The binder covers a mostly helical face of the ENTH domain of At1g03050, a putative clathrin assembly protein from Arabidopsis thaliana. Aromatic and aliphatic side chains form the middle of this surface, with charged residues around the edges. The 71-residue minibinder meets it with two helices and the loop between them.

Target sequence: GRSASLSELDVAIVKATRHEEFPAEEKYIREILSLTSYSRSYINACVSTLSRRLNKTKCWTVALKTLILIQRLLGEGDQAYEQEIFFATRRGTRLLNMSDFRDVSRSNSWDYSAFVRTYALYLDERLDFRMQARHGK

Starting binder: MSKKERKEKIEPAIKILKQASLLIKGDPGFSEEYKEDFFVAILIFVERYKKINLTEKSKEILRKKYKEFLE

Backbone model:
Amino acid sequence: GRSASLSELDVAIVKATRHEEFPAEEKYIREILSLTSYSRSYINACVSTLSRRLNKTKCWTVALKTLILIQRLLGEGDQAYEQEIFFATRRGTRLLNMSDFRDVSRSNSWDYSAFVRTYALYLDERLDFRMQARHGK
Amino acid sequence: MSKKERKEKIEPAIKILKQASLLIKGDPGFSEEYKEDFFVAILIFVERYKKINLTEKSKEILRKKYKEFLE
């Protein structure tokens, strides 16, 4: 049912964004794409989970892998992902607005934190440009 | 600017590039377009956060390192 599928979605997102310093296994990305192809409701659930993941993490690796996943969803997922991610970023959920992100686990982690914030901003600026081009016509 | 001075200025960028590349190295789903976006974000980080104006030569050095790390 819906509850079981949403649990599978959450698990796939966590497995695609583990702190390990290697890429997410492709099967988890494909599972997320498959599950969120059912309805906009699943896309909303995915974006909500991604937001919680980014807001809770203090690990730059987890944050960066989550942003990499977001980039994949924007490029390969349902067209609705653009609107959902765009609005989530500008609401209280903040999503790609990672201006407050700090990994303080090591002295050198602040450069990685700055990169995470920079990559998130870049993705949002690219998304904003695409949204304006679509709507400004 | 000497070769040594240039390398010292971009070393923080090389370090980030190396570590972040581990997250995409060998990933068949990470297209050339996504790899380029990743690299552009590094350039922005260096210019905005580290306050370094990158010469075209420095950008070439960074791109060569990026390709090495992704092999």
């Amino acid at each position: 049912g819906r509850s079981a599928s949403l649990s599978e979605l959450d698990v796939a997102i966590v497995k695609a964004t583990r702190h390990e310093e290697f890429p997410a296994e492709e099967k988890y990305i494909r599972e997320i794409l498959s599950l969120t192809s059912y309805s906009r409701s699943y896309i909303n659930a995915c974006v909500s989970t991604l937001s919680r993941r980014l807001n809770k993490t203090k690990c730059w690796t987890v944050a960066l892998k989550t942003l990499i996943l977001i980039q994949r969803l924007l490029g390969e997922g349902d067209q609705a992902y653009e609107q959902e991610i765009f609005f989530a970023t500008r609401r209280g959920t903040r999503l790609l607005n990672m201006s407050d992100f700090r990994d303080v686990s090591r002295s050198n982690s602040w450069d990685y934190s700055a990169f995470v914030r920079t990559y998130a901003l870049y993705l949002d600026e690219r998304l904003d440009f695409r949204m304006q081009a679509r709507h400004g016509k | 600017m000497s070769k040594k001075e240039r390398k010292e200025k971009i070393e923080p960028a090389i370090k980030i590039l190396k570590q972040a590349s581990l997250l995409i190295k060998g990933d068949p789903g990470f297209s050339e377009e996504y790899k380029e976006d990743f690299f552009v974000a590094i350039l922005i980080f260096v210019e905005r956060y580290k306050k370094i104006n990158l010469t075209e030569k420095s950008k070439e050095i960074l791109r060569k390192k990026y390709k090495e790390f992704l092999e």

All structures and outcomes here are computed rather than measured, with each effect judged by how a structure prediction model scores the interface. Each variant is compared with its parent, the best design up to that point.

## Variant 1: D37E/R48M

In the binder's second helix, Asp37 hydrogen-bonds to target Gln71 and Tyr122 and forms a salt bridge with target Arg126, while Arg48 only grazes target Leu121. The variant scores below the starting design, which remains the parent.

The longer Glu37 keeps its links to Gln71 and Arg126 but loses the Tyr122 hydrogen bond, and Met48 finds no lasting contact. This comparison cannot apportion the loss between the two mutations.

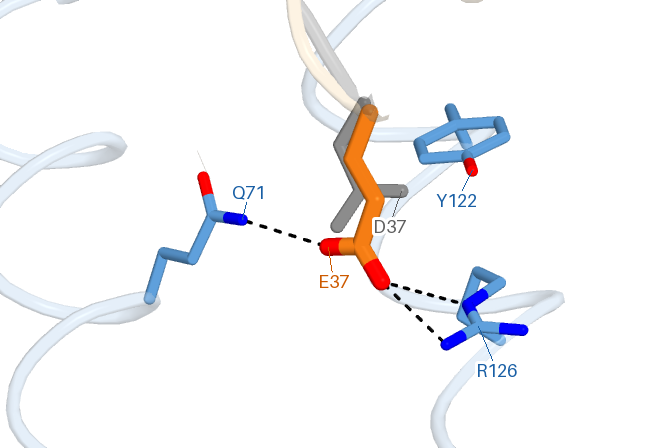
D37E beside target Gln71, Tyr122 and Arg126, with the old side chain gray, the new one orange and target residues blue. Here and below, any dashes link polar atoms that lie close in one sampled model; the text goes by what most predictions agree on, which may be fewer bonds.

## Variant 2: Q19R/V40Q

Gln19, in the binder's first helix, hydrogen-bonds to target Glu21 and lies against target Trp60 and Tyr112. Val40, in the second, touches target Tyr122. The pair is slightly superior by the score and is carried forward.

Arg19 keeps the aromatic contacts and forms a salt bridge with Glu21, while Gln40 still touches Tyr122. The new charge pair is a plausible source of the small gain, though neither mutation is tested alone.

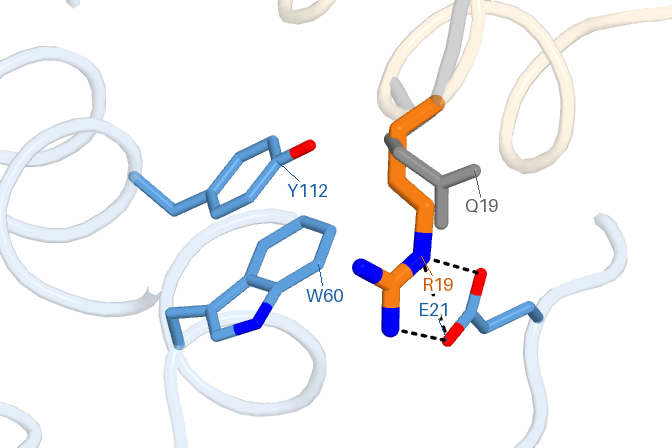
Q19R with target Glu21, Trp60 and Tyr112.

## Variant 3: I16T/A20L

On the binder's first helix, Ile16 rests against target Asp111, Tyr112 and Phe115, and Ala20 just reaches target Leu64 and Phe115. By the score, this variant is inferior to the parent.

Leu20 gains contact with target Trp60, Tyr112 and Phe115, but Thr16 only brushes Tyr112, and binder Arg19 and Leu22 lose some packing. Threonine may be too small and polar, or leucine may displace its neighbors.

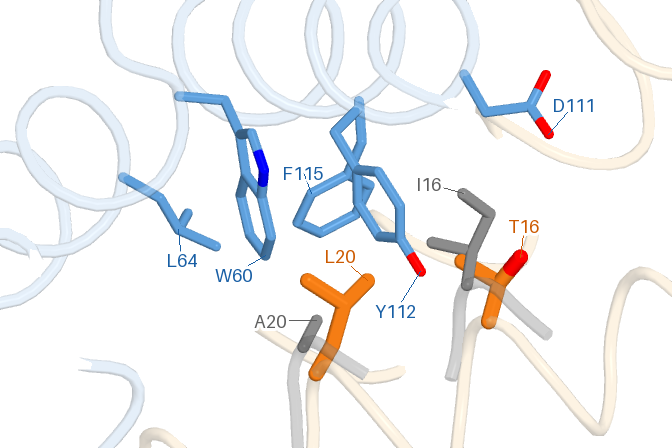
I16T and A20L among target Trp60, Leu64, Asp111, Tyr112 and Phe115.

## Variant 4: I42F

Ile42, in the binder's second helix, contacts target Phe115. With phenylalanine here, the design scores far above the parent and replaces it.

Phe42 has the same partner. Around it, binder Ala20 now meets Phe115, Ile16 and Ala41 lose that contact, and Ala41 gains one with target Tyr122. The gain belongs to this single mutation, probably because a broad aromatic ring fits Phe115 better than a branched aliphatic group does.

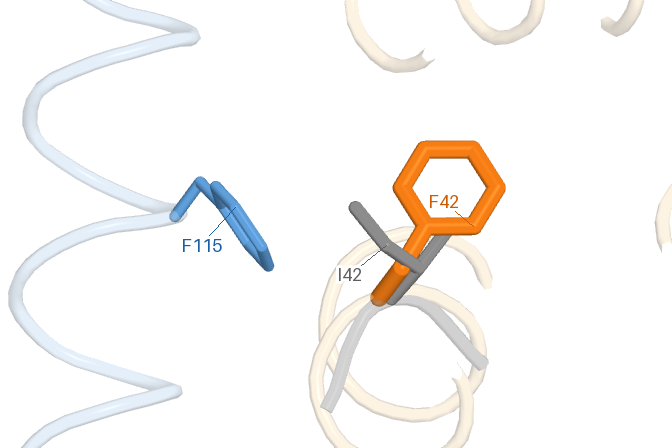
I42F next to target Phe115.

## Variant 5: D37E/I44L

Binder Asp37 links target Gln71, Tyr122 and Arg126, and two turns along the helix, Ile44 sits against target Thr118 and Tyr122. The result is inferior by the score, so both mutations are dropped.

Glu37 again lacks the Tyr122 hydrogen bond, and Leu44 touches only Thr118. Leucine branches farther from the backbone than isoleucine, which may explain why it misses the tyrosine ring.

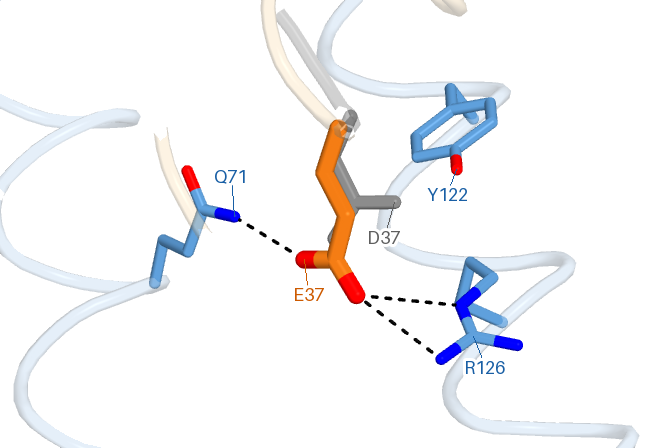
D37E with target Gln71, Tyr122 and Arg126.

## Variant 6: Y34N

Tyr34, early in the binder's second helix, lies along target Gln71 and Arg72 and hydrogen-bonds to target Glu76. Asparagine scores about level with it, and the parent stays.

Asn34 hydrogen-bonds to Gln71 instead. Binder Asp27 gains a salt bridge with Arg72, while Asp37 loses its hydrogen bond to target Tyr122. These polar exchanges may roughly cancel.

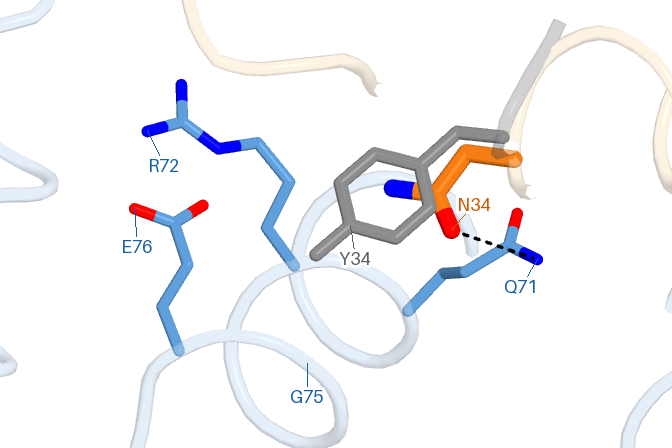
Y34N near target Gln71, Arg72, Gly75 and Glu76.

## Variant 7: D37E

Binder Asp37, the partner of target Gln71, Tyr122 and Arg126, now changes alone. The score hardly moves, and aspartate is retained.

Glu37 preserves the salt bridge and the Gln71 hydrogen bond, so the missing bond to Tyr122 seems affordable, perhaps helped by new contacts such as binder Tyr49 with target Trp110. Variant 5 has the same parent, so its loss probably reflects I44L, alone or in combination.

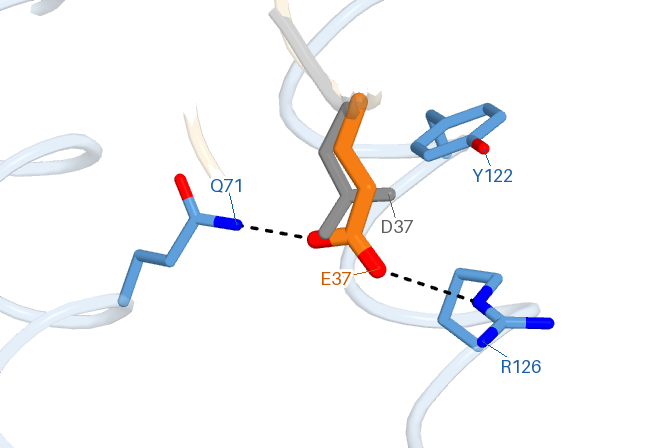
D37E facing target Gln71, Tyr122 and Arg126.

## Variant 8: Q40Y

Gln40, in the binder's second helix, leans on target Tyr122. The tyrosine variant is essentially tied with the parent and is not kept.

Tyr40 touches the same residue and adds no partner, suggesting that this position has little use for a ring.

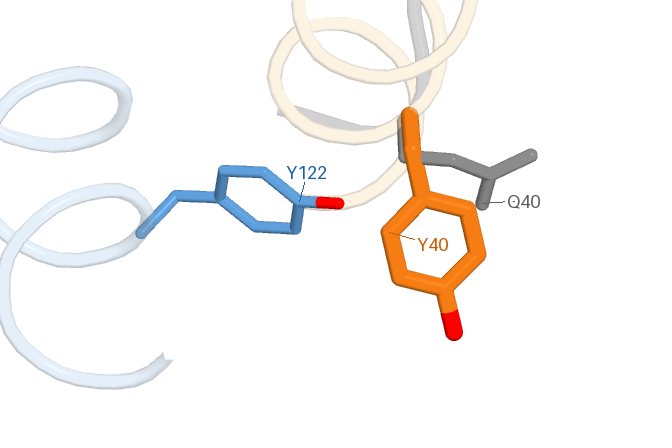
Q40Y beside target Tyr122.

## Variant 9: R19W/L22Y

Binder Arg19 pairs with target Glu21 and contacts target Trp60 and Tyr112. One turn away, binder Leu22 also touches Glu21. The double mutation scores below the parent and is discarded.

Trp19 retains only Tyr112. Tyr22 spreads over target Glu21, Phe22 and Pro23, but the backbone of binder Gly29 loses its hydrogen bond to target Arg72. Losing the Glu21 salt bridge is a likely cost, consistent with variant 2, although L22Y could also contribute.

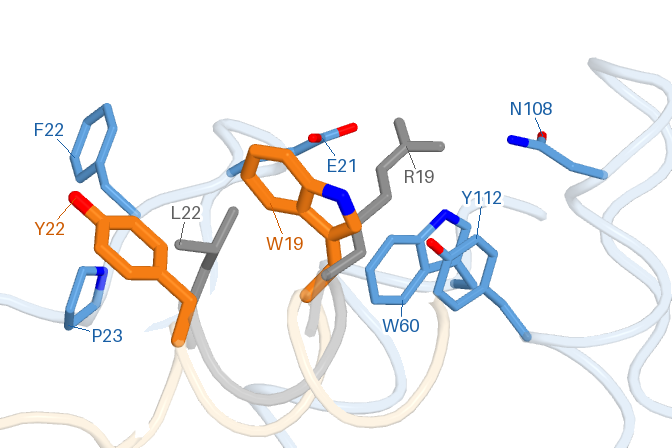
R19W and L22Y with target Glu21, Phe22, Pro23, Trp60, Asn108 and Tyr112.

## Variant 10: F30L

Phe30 reaches from the binder's loop to target Ile68. Leucine leaves the score about where it was, so the parent stands.

Leu30 has no persistent target contact, and the hydrogen bonds from binder Gly29 and Tyr34 disappear. Binder Asp27 and Glu33 gain salt bridges with target Arg72 and Arg130, respectively. Either these compensate or the ring contributes little.

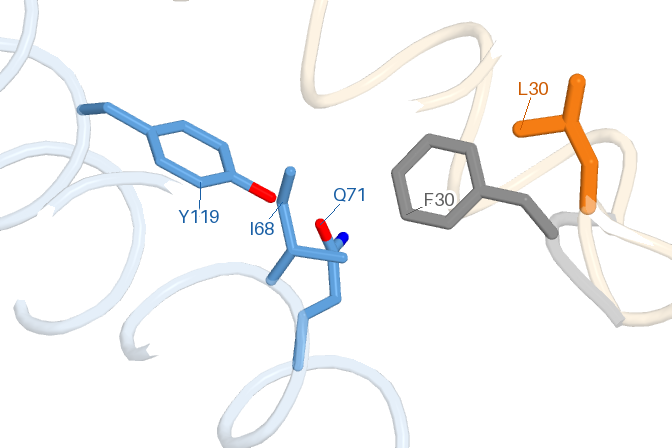
F30L near target Ile68, Gln71 and Tyr119.

## Variant 11: Y34G/Y49R

Binder Tyr34 contacts target Gln71, Arg72 and Glu76, while Tyr49, at the other end of the second helix, touches target Asp111 and Ala114. Replacing both scores on a par with the parent, which is retained.

Gly34 makes almost no contact. Arg49 forms a salt bridge with Asp111 but also approaches the positive charge of target Arg117. Gains and losses may balance, and the ring at position 34 again looks dispensable.

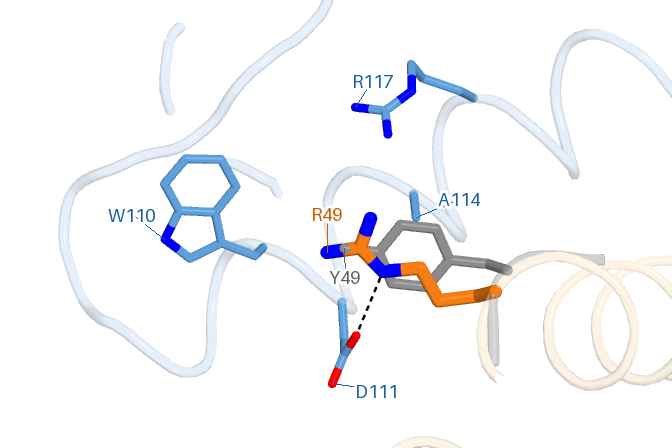
Y49R with target Trp110, Asp111, Ala114 and Arg117.

## Variant 12: Y49W

Binder Tyr49, lying against target Asp111 and Ala114, becomes a larger aromatic. There is no clear difference by the score, and tyrosine stays.

Trp49 hydrogen-bonds to Asp111 but leaves Ala114, and binder Lys50 loses its salt bridge with Asp111. This looks like a trade of comparable interactions.

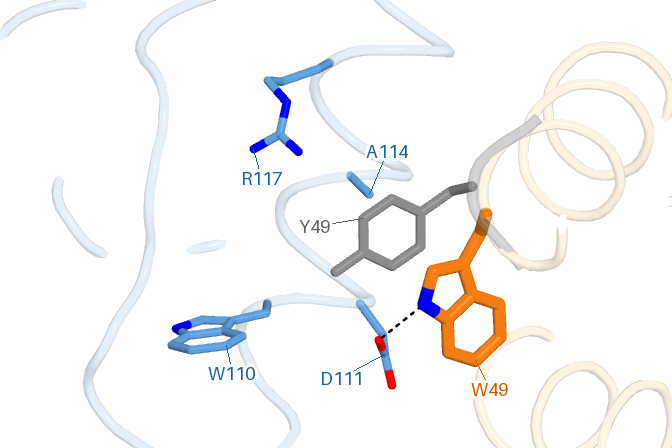
Y49W with target Trp110, Asp111, Ala114 and Arg117.

## Variant 13: P12W

Pro12, in the binder's first helix, has no stable contact with the target. The tryptophan variant is superior by the score and becomes the parent.

Trp12 lies against target Asp111 and hydrogen-bonds to it. Binder Tyr49 also gains a hydrogen bond to Asp111, while Lys50 loses its salt bridge. The indole probably helps by extending the interface, and removing proline may also favor the helix.

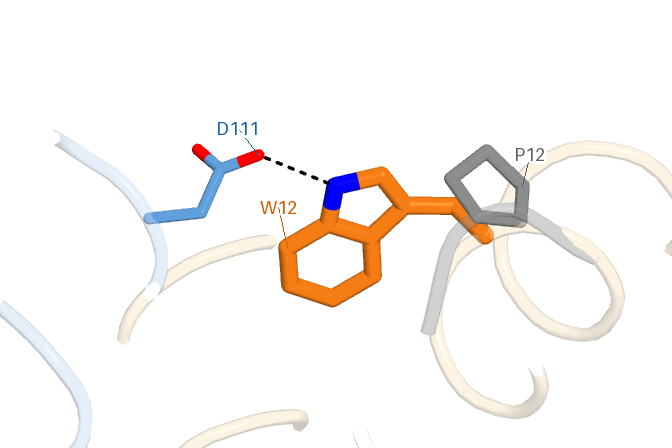
P12W beside target Asp111.

## Variant 14: F45M

Phe45, in the binder's second helix, covers target Ala114, Phe115 and Thr118. Methionine scores much the same and is not adopted.

Met45 reaches the same residues, so a flexible hydrophobic side chain can apparently stand in for the ring here.

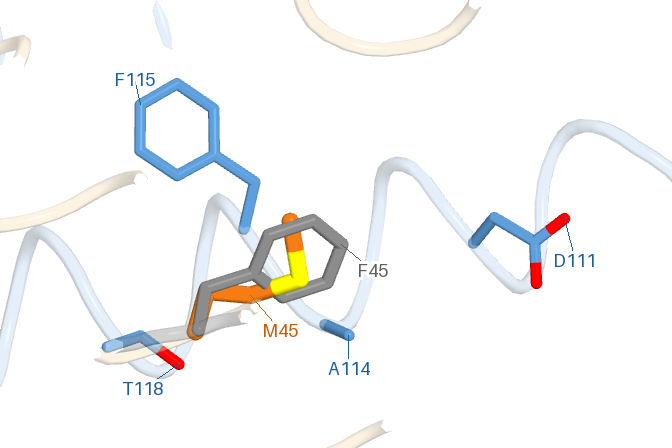
F45M against target Ala114, Phe115 and Thr118.

## Variant 15: D37E

In the parent carrying Trp12, binder Asp37 still engages target Gln71, Tyr122 and Arg126. Glutamate scores neither clearly above nor below it, leaving the parent unchanged.

Glu37 gives up only the Tyr122 hydrogen bond. As in variant 7, either acid appears adequate.

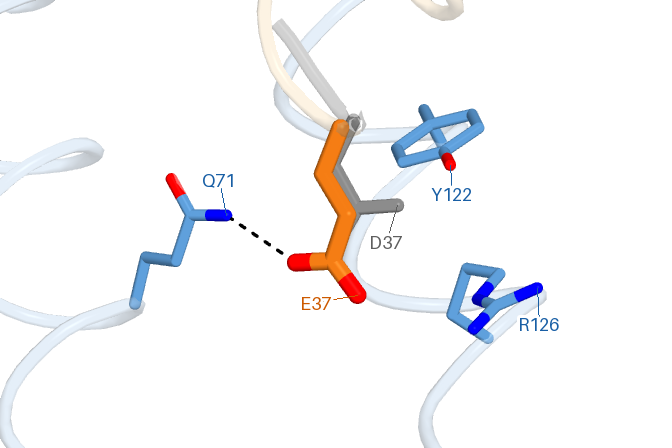
D37E alongside target Gln71, Tyr122 and Arg126.

## What the target wants from a binder

The best design is variant 13, which carries P12W/Q19R/V40Q/I42F. It scores far above the start, and its interface is predicted with confidence.

Final binder: MSKKERKEKIEWAIKILKRASLLIKGDPGFSEEYKEDFFQAFLIFVERYKKINLTEKSKEILRKKYKEFLE

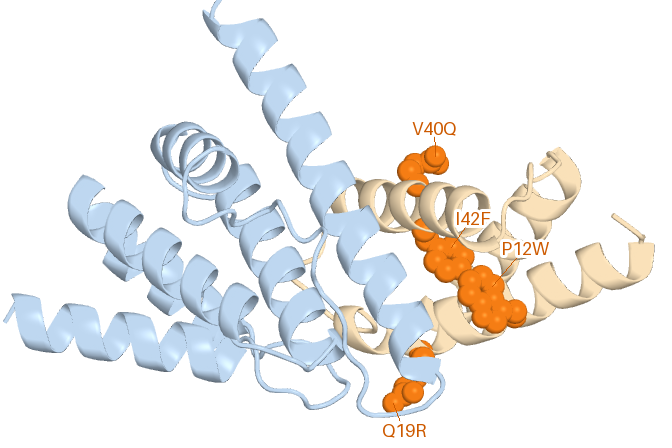
The final complex, with the target pale blue, the binder pale orange and side chains that differ from the start as orange spheres.

The predictions favor a hydrophobic center, above all phenylalanine at binder position 42 against target Phe115. Binder Leu23, Ile24, Phe38 and Ala41 cover the adjoining patch of target Leu64, Ile68 and Tyr119, though none is varied here. Position 45 accepts phenylalanine or methionine.

At the edges, they favor partners for the target's charges: tryptophan at binder position 12 for Asp111, either acid at 37 for Arg126 and, more tentatively, arginine at 19 for Glu21. Binder positions 30, 34, 40 and 49 tolerate the substitutions tried.

The combinations to avoid, by these predictions, are I16T/A20L, R19W/L22Y, D37E/I44L and D37E/R48M. Their individual effects are uncertain, so the cautious choice is to keep binder Ile16, Arg19, Ala20, Leu22, Ile44 and Arg48.